# Interface edits in a minibinder against elongation factor P

The starting design was a helical minibinder of 94 residues, set against strands and loops of elongation factor P from Alphaproteobacteria. All structures and binding effects were computed rather than measured.

Target sequence: MPQAGRLDTLPIGTYQCTLPGDASGPAWHRVPDADFTILNASSYEAKGSSGVYLLRGDLVTFTRGPLKGTTLERTGRIMLRERADDGTLGEMRCVRAGQAD

Starting design: DDELSDEEFKEIVRQFIKIAEKILDNLSLSISTVKRLVAKNLSYKRARKFFLTFFKAVTTDPKTGKKASKKEIREDILMFLKILKEILEELEKQ

Binder helix 1 met target R6 and L7, while helix 3 placed F54 against target S42, V52 and L54. The following loop reached target E45 and S50. Helix 4 added hydrophobic packing and paired acidic side chains with target R56, R64 and K68.

## 1. A68→D and D76→Q

As a result of A68→D and D76→Q, predicted affinity fell sharply. Binder D76 had formed a salt bridge with target R64, which A68 only grazed, and a hydrogen bond with target T63. The mutant could not be placed reliably. Losing the charge at 76 may have mattered, although the new loop aspartate could also have contributed.

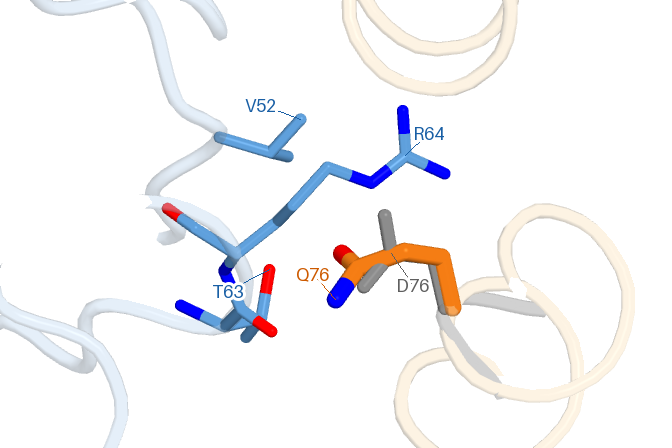
D76→Q overlaid on the earlier pose near target V52, T63 and R64, with the old side chain gray, the new orange and target residues blue. Here and below, any dashes link polar atoms that lie close in one sampled model; only those that persist from model to model count as bonds in the text.

## 2. E72→Q and I73→H

The mutant carrying E72→Q and I73→H was predicted to fall far short of the baseline, still the starting design. In helix 4, E72 had shared a backbone hydrogen bond with target R64, and I73 had brushed that residue. No dependable pose emerged; removing an acid near this arginine was one possible cause.

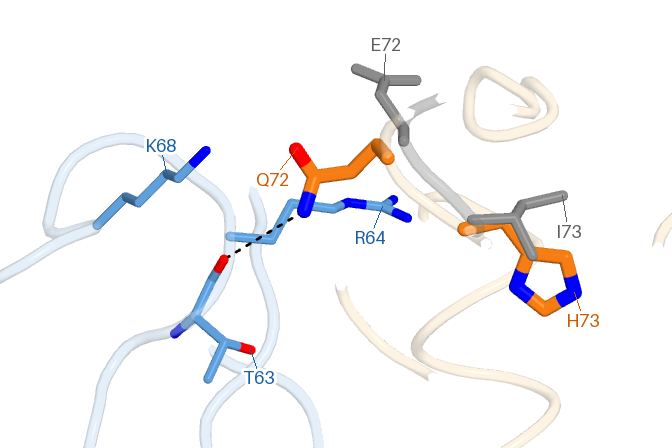
E72→Q and I73→H beside target T63, R64 and K68.

## 3. D1→S and D76→E

For D1→S with D76→E, modelled binding improved. Binder position 1 made no lasting contact before or after. E76 kept the aspartate's interactions with target T63 and R64 and also packed against target V52, while binder E75 lost its salt bridge to target K68 and binder I83 its packing against target R56. Glutamate's extra methylene plausibly gave a better fit, though the edit was not tested alone. Both edits entered the baseline.

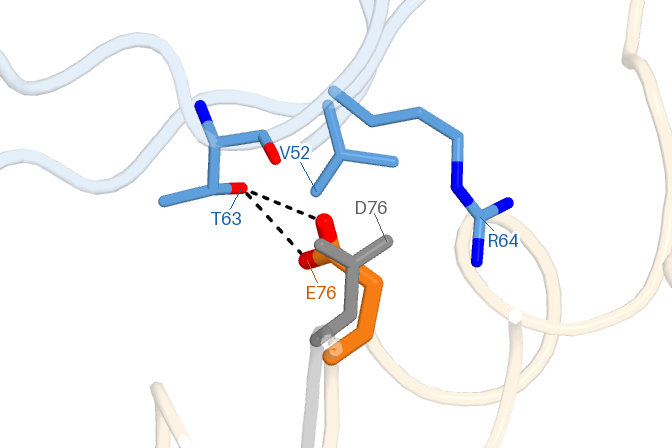
D76→E beside target V52, T63 and R64.

## 4. D6→E, F54→L and D61→N

Following D6→E, F54→L and D61→N, much of the predicted affinity was lost. Binder D6 had paired with target R6, F54 had rested on target S42 and L54, and D61 had hydrogen-bonded to target S50. Leucine may have covered its patch less well than a ring, but three edits and an uncertain pose left the cause open.

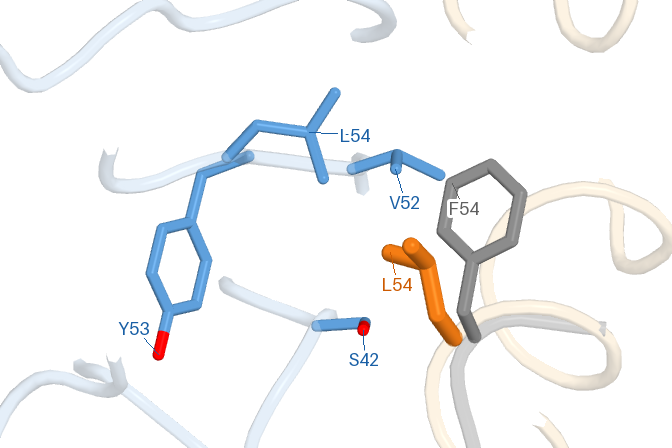
F54→L overlaid on the earlier pose near target S42, V52, Y53 and L54.

## 5. L4→A, F9→L and F80→K

With L4→A, F9→L and F80→K, the binder was predicted to underperform the baseline severely. Binder L4 and F9 had engaged target R6, and F80 had covered target L7 and L54. No reliable complex resulted, perhaps because lysine brought a charge against two leucines while the other edits reduced hydrophobic bulk.

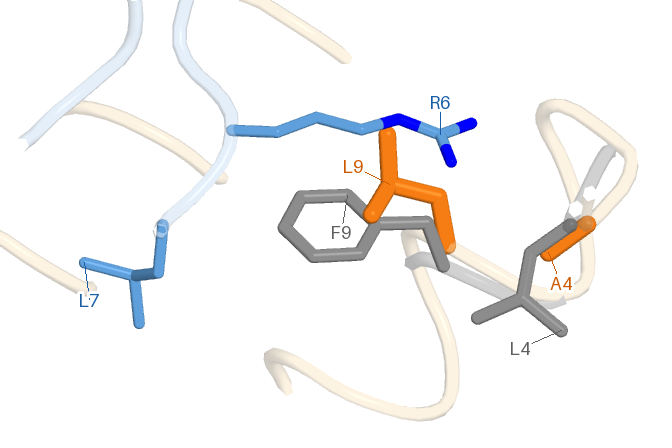
F9→L and L4→A overlaid on the earlier pose near target R6 and L7.

## 6. F54→V and M79→L

For F54→V with M79→L, computed binding worsened greatly. Binder F54 had lain on target S42 and L54, and M79 on target T63; the mutant's placement was uncertain. Short, branched valine offers less reach and suits helices poorly, although its effect could not be separated from that of M79→L.

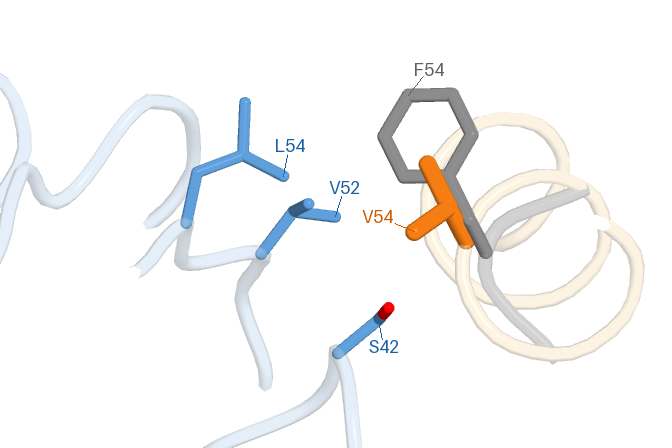
F54→V overlaid on the earlier pose near target S42, V52 and L54.

## 7. F16→M and F54→Y

After F16→M and F54→Y, predicted affinity was neither gained nor lost, and the baseline stood. In helix 1, M16 only skimmed target L7, where F16 had packed. Binder Y54 retained target S42 and L54 and added V52, while binder E76 lost its packing against target R64. These changes may have offset one another.

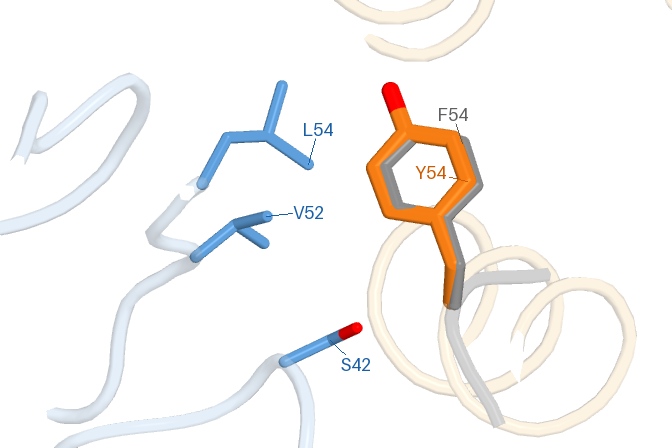
F54→Y beside target S42, V52 and L54.

## 8. D6→G and F16→Y

The mutant with D6→G and F16→Y was predicted to perform like the baseline and was not kept. Glycine gave up the salt bridge to target R6, Y16 still lay against target L7, and binder F50 gained contact with target A41. The helix 1 salt bridge thus seemed dispensable in this setting.

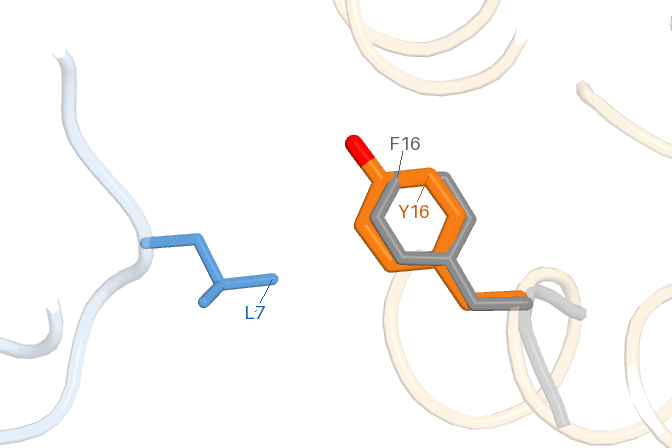
F16→Y beside target L7.

## 9. A57→R and E76→V

For A57→R with E76→V, modelled binding deteriorated sharply. Binder A57 had sat against target S42, where arginine might have been too bulky, and valine could not reproduce the polar bonds from E76 to target T63 and R64. Without a trustworthy pose, both explanations remained tentative.

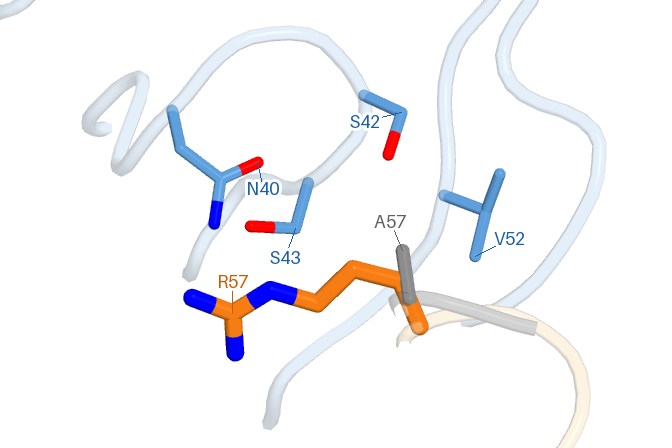
A57→R beside target N40, S42, S43 and V52.

## 10. F54→H and E72→L

As a result of F54→H and E72→L, expected affinity dropped steeply. Binder H54 kept the ring's packing partners and hydrogen-bonded to target S42, while L72 traded a backbone hydrogen bond with target R64 for packing. Binder A57 and T60 gained backbone hydrogen bonds with that arginine, but the loop lost polar links to target E45 and S50. The new bonds apparently could not compensate for a more polar ring, a missing acid or the altered loop contacts.

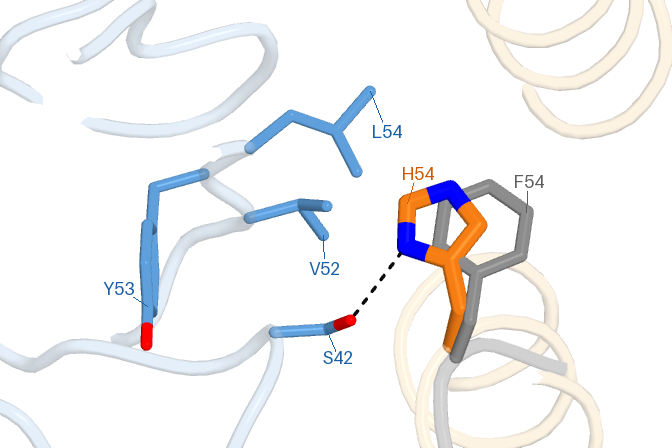
F54→H beside target S42, V52, Y53 and L54.

## 11. P62→T and F80→Y

Carrying P62→T and F80→Y, the binder was predicted to underperform the baseline. Loop residue 62 left target S50 for L39 and S43, hydrogen-bonding to the latter. Binder Y80 stayed on target L7 and L54, and binder F50 gained target A41. The contacts did not explain the decline; a looser loop or a hydroxyl among leucines might have been responsible.

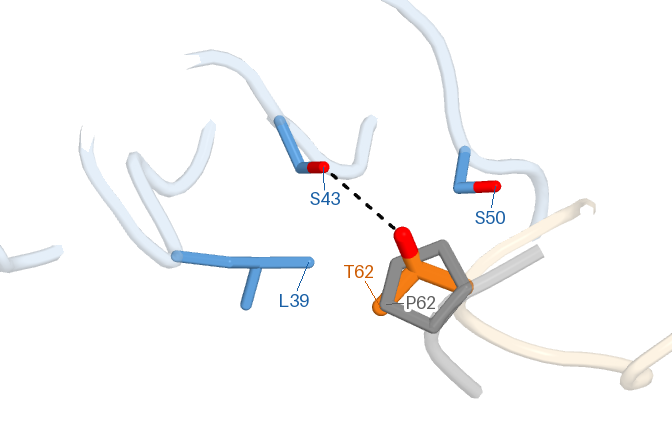
P62→T beside target L39, S43 and S50.

## 12. P62→Y and I87→A

For P62→Y with I87→A, computed binding held, and neither edit was retained. Binder Y62 also moved from target S50 to L39 and S43, suggesting that proline was not essential. A87 still touched target R56, as binder I83 now did. Target L7 lost binder positions 80 and 87 but gained binder F9 and L84, a repacking that may have compensated.

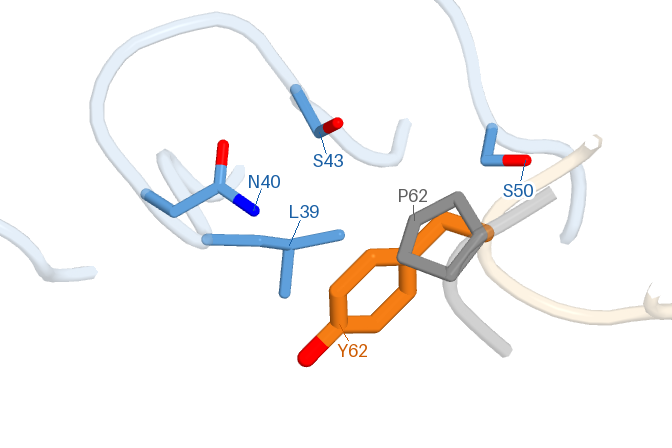
P62→Y beside target L39, N40, S43 and S50.

## 13. F54→W and E72→D

Following F54→W and E72→D, predicted affinity was essentially unchanged, so the baseline remained. Binder W54 kept target S42 but lost target L54, and D72 preserved the backbone hydrogen bond with target R64. Binder E75 regained its pairing with target K68 as E76 lost target V52. Conserving a large ring and an acid appeared sufficient.

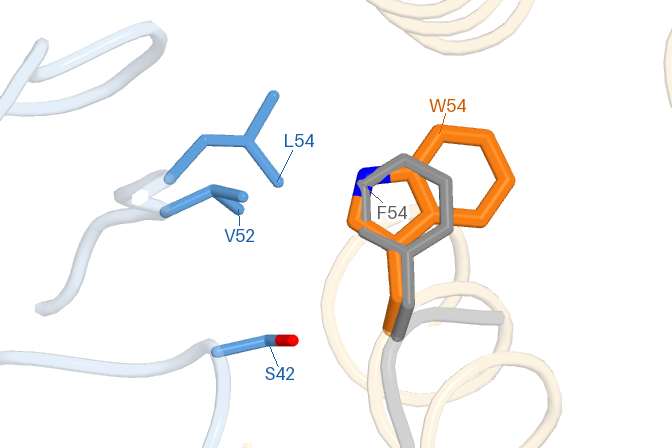
F54→W beside target S42, V52 and L54.

## 14. E76→V and E86→Q

The mutant combining E76→V and E86→Q was predicted to trail the baseline by a wide margin. Binder V76 still touched target T63 and R64 but made no polar bonds, and Q86 replaced a salt bridge to target R56 with a hydrogen bond. A restored pairing of binder E75 with target K68 did not rescue it, suggesting that at least one arginine needed its charged partner.

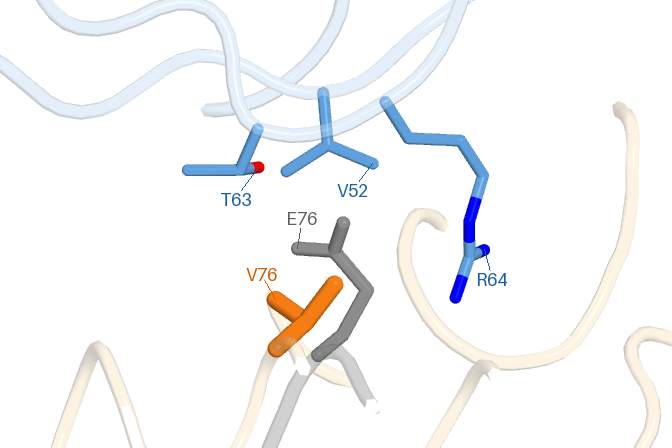
E76→V beside target V52, T63 and R64.

## 15. T53→H, F54→S and L84→V

For T53→H, F54→S and L84→V, modelled binding became far weaker. Binder T53 had lain against target N40 and A41, F54 against target S42 and L54, and L84 just within reach of target L7. No convincing pose was found. Serine may have left the strand surface uncovered, or histidine crowded the neighbouring target loop.

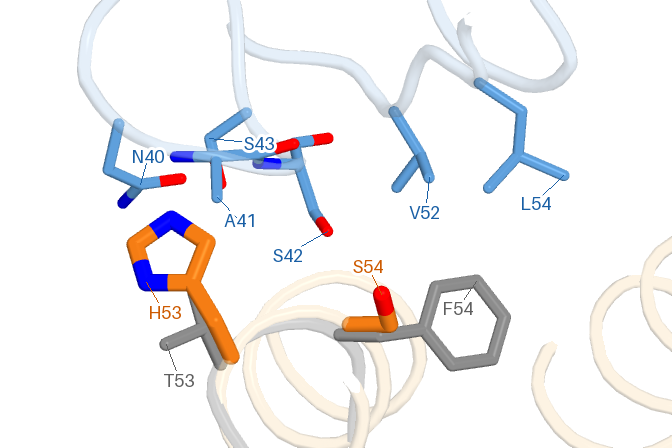
T53→H and F54→S overlaid on the earlier pose near target N40, A41, S42, S43, V52 and L54.

## 16. F9→Y, F54→Y and G65→V

As a result of F9→Y, F54→Y and G65→V, predicted affinity rose. Binder Y9 stayed against target R6 and added a hydrogen bond to the backbone of target L7, as a hydroxyl allows. Y54 again extended its packing to target V52. Binder V65 made no lasting contact, like the glycine before it, and D61 lost its bond to target S50. Either tyrosine may have helped, but no edit was isolated. All three were kept.

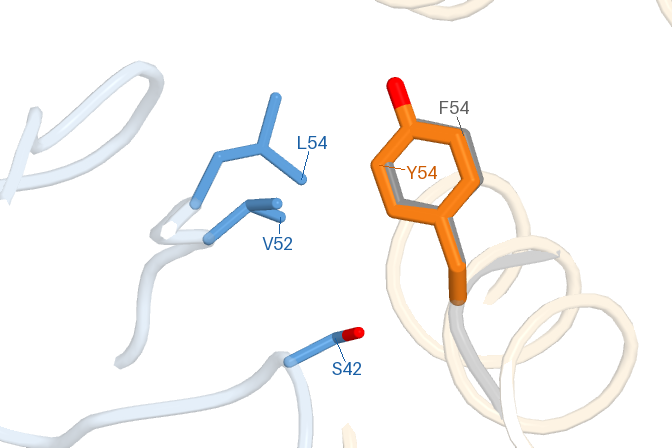
F54→Y beside target S42, V52 and L54.

## The final design and the target's preferences

Mutant 16 was the best overall. It carried D1→S, F9→Y, F54→Y, G65→V and D76→E, and was predicted to bind far better than the starting design.

Final design: SDELSDEEYKEIVRQFIKIAEKILDNLSLSISTVKRLVAKNLSYKRARKFFLTYFKAVTTDPKTVKKASKKEIREEILMFLKILKEILEELEKQ

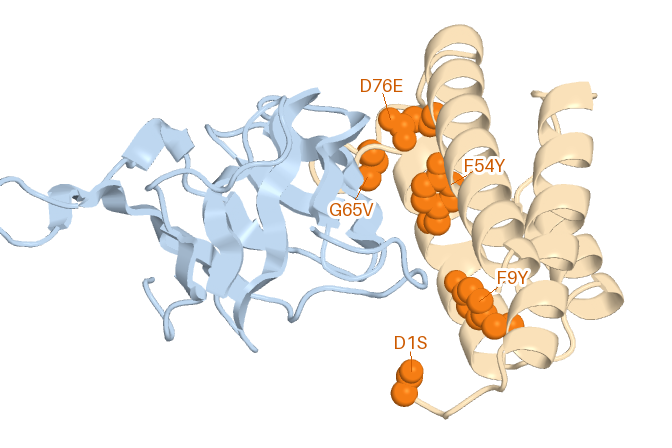
The final complex, with the target pale blue, the binder pale orange and side chains that differ from the start as orange spheres.

The predictions favored a large aromatic residue at binder position 54, over target S42, V52 and L54. Tyrosine appeared in the best design, and phenylalanine and tryptophan were tolerated. They also favored acids facing the target's arginines: glutamate at 76 and either acid at 72 for R64, and glutamate at 86 for R56. Around target R6 and L7, the preferred binder had tyrosine at 9 and hydrophobic side chains at 16 and 80, whereas positions 6, 62 and 87 accepted some change.

Because edits always came together, these preferences remained inferences. With that caution, the predictions argued against leucine, valine, histidine or serine at binder position 54, lysine or possibly tyrosine at 80, and neutral replacements for the acids at 72, 76 and 86.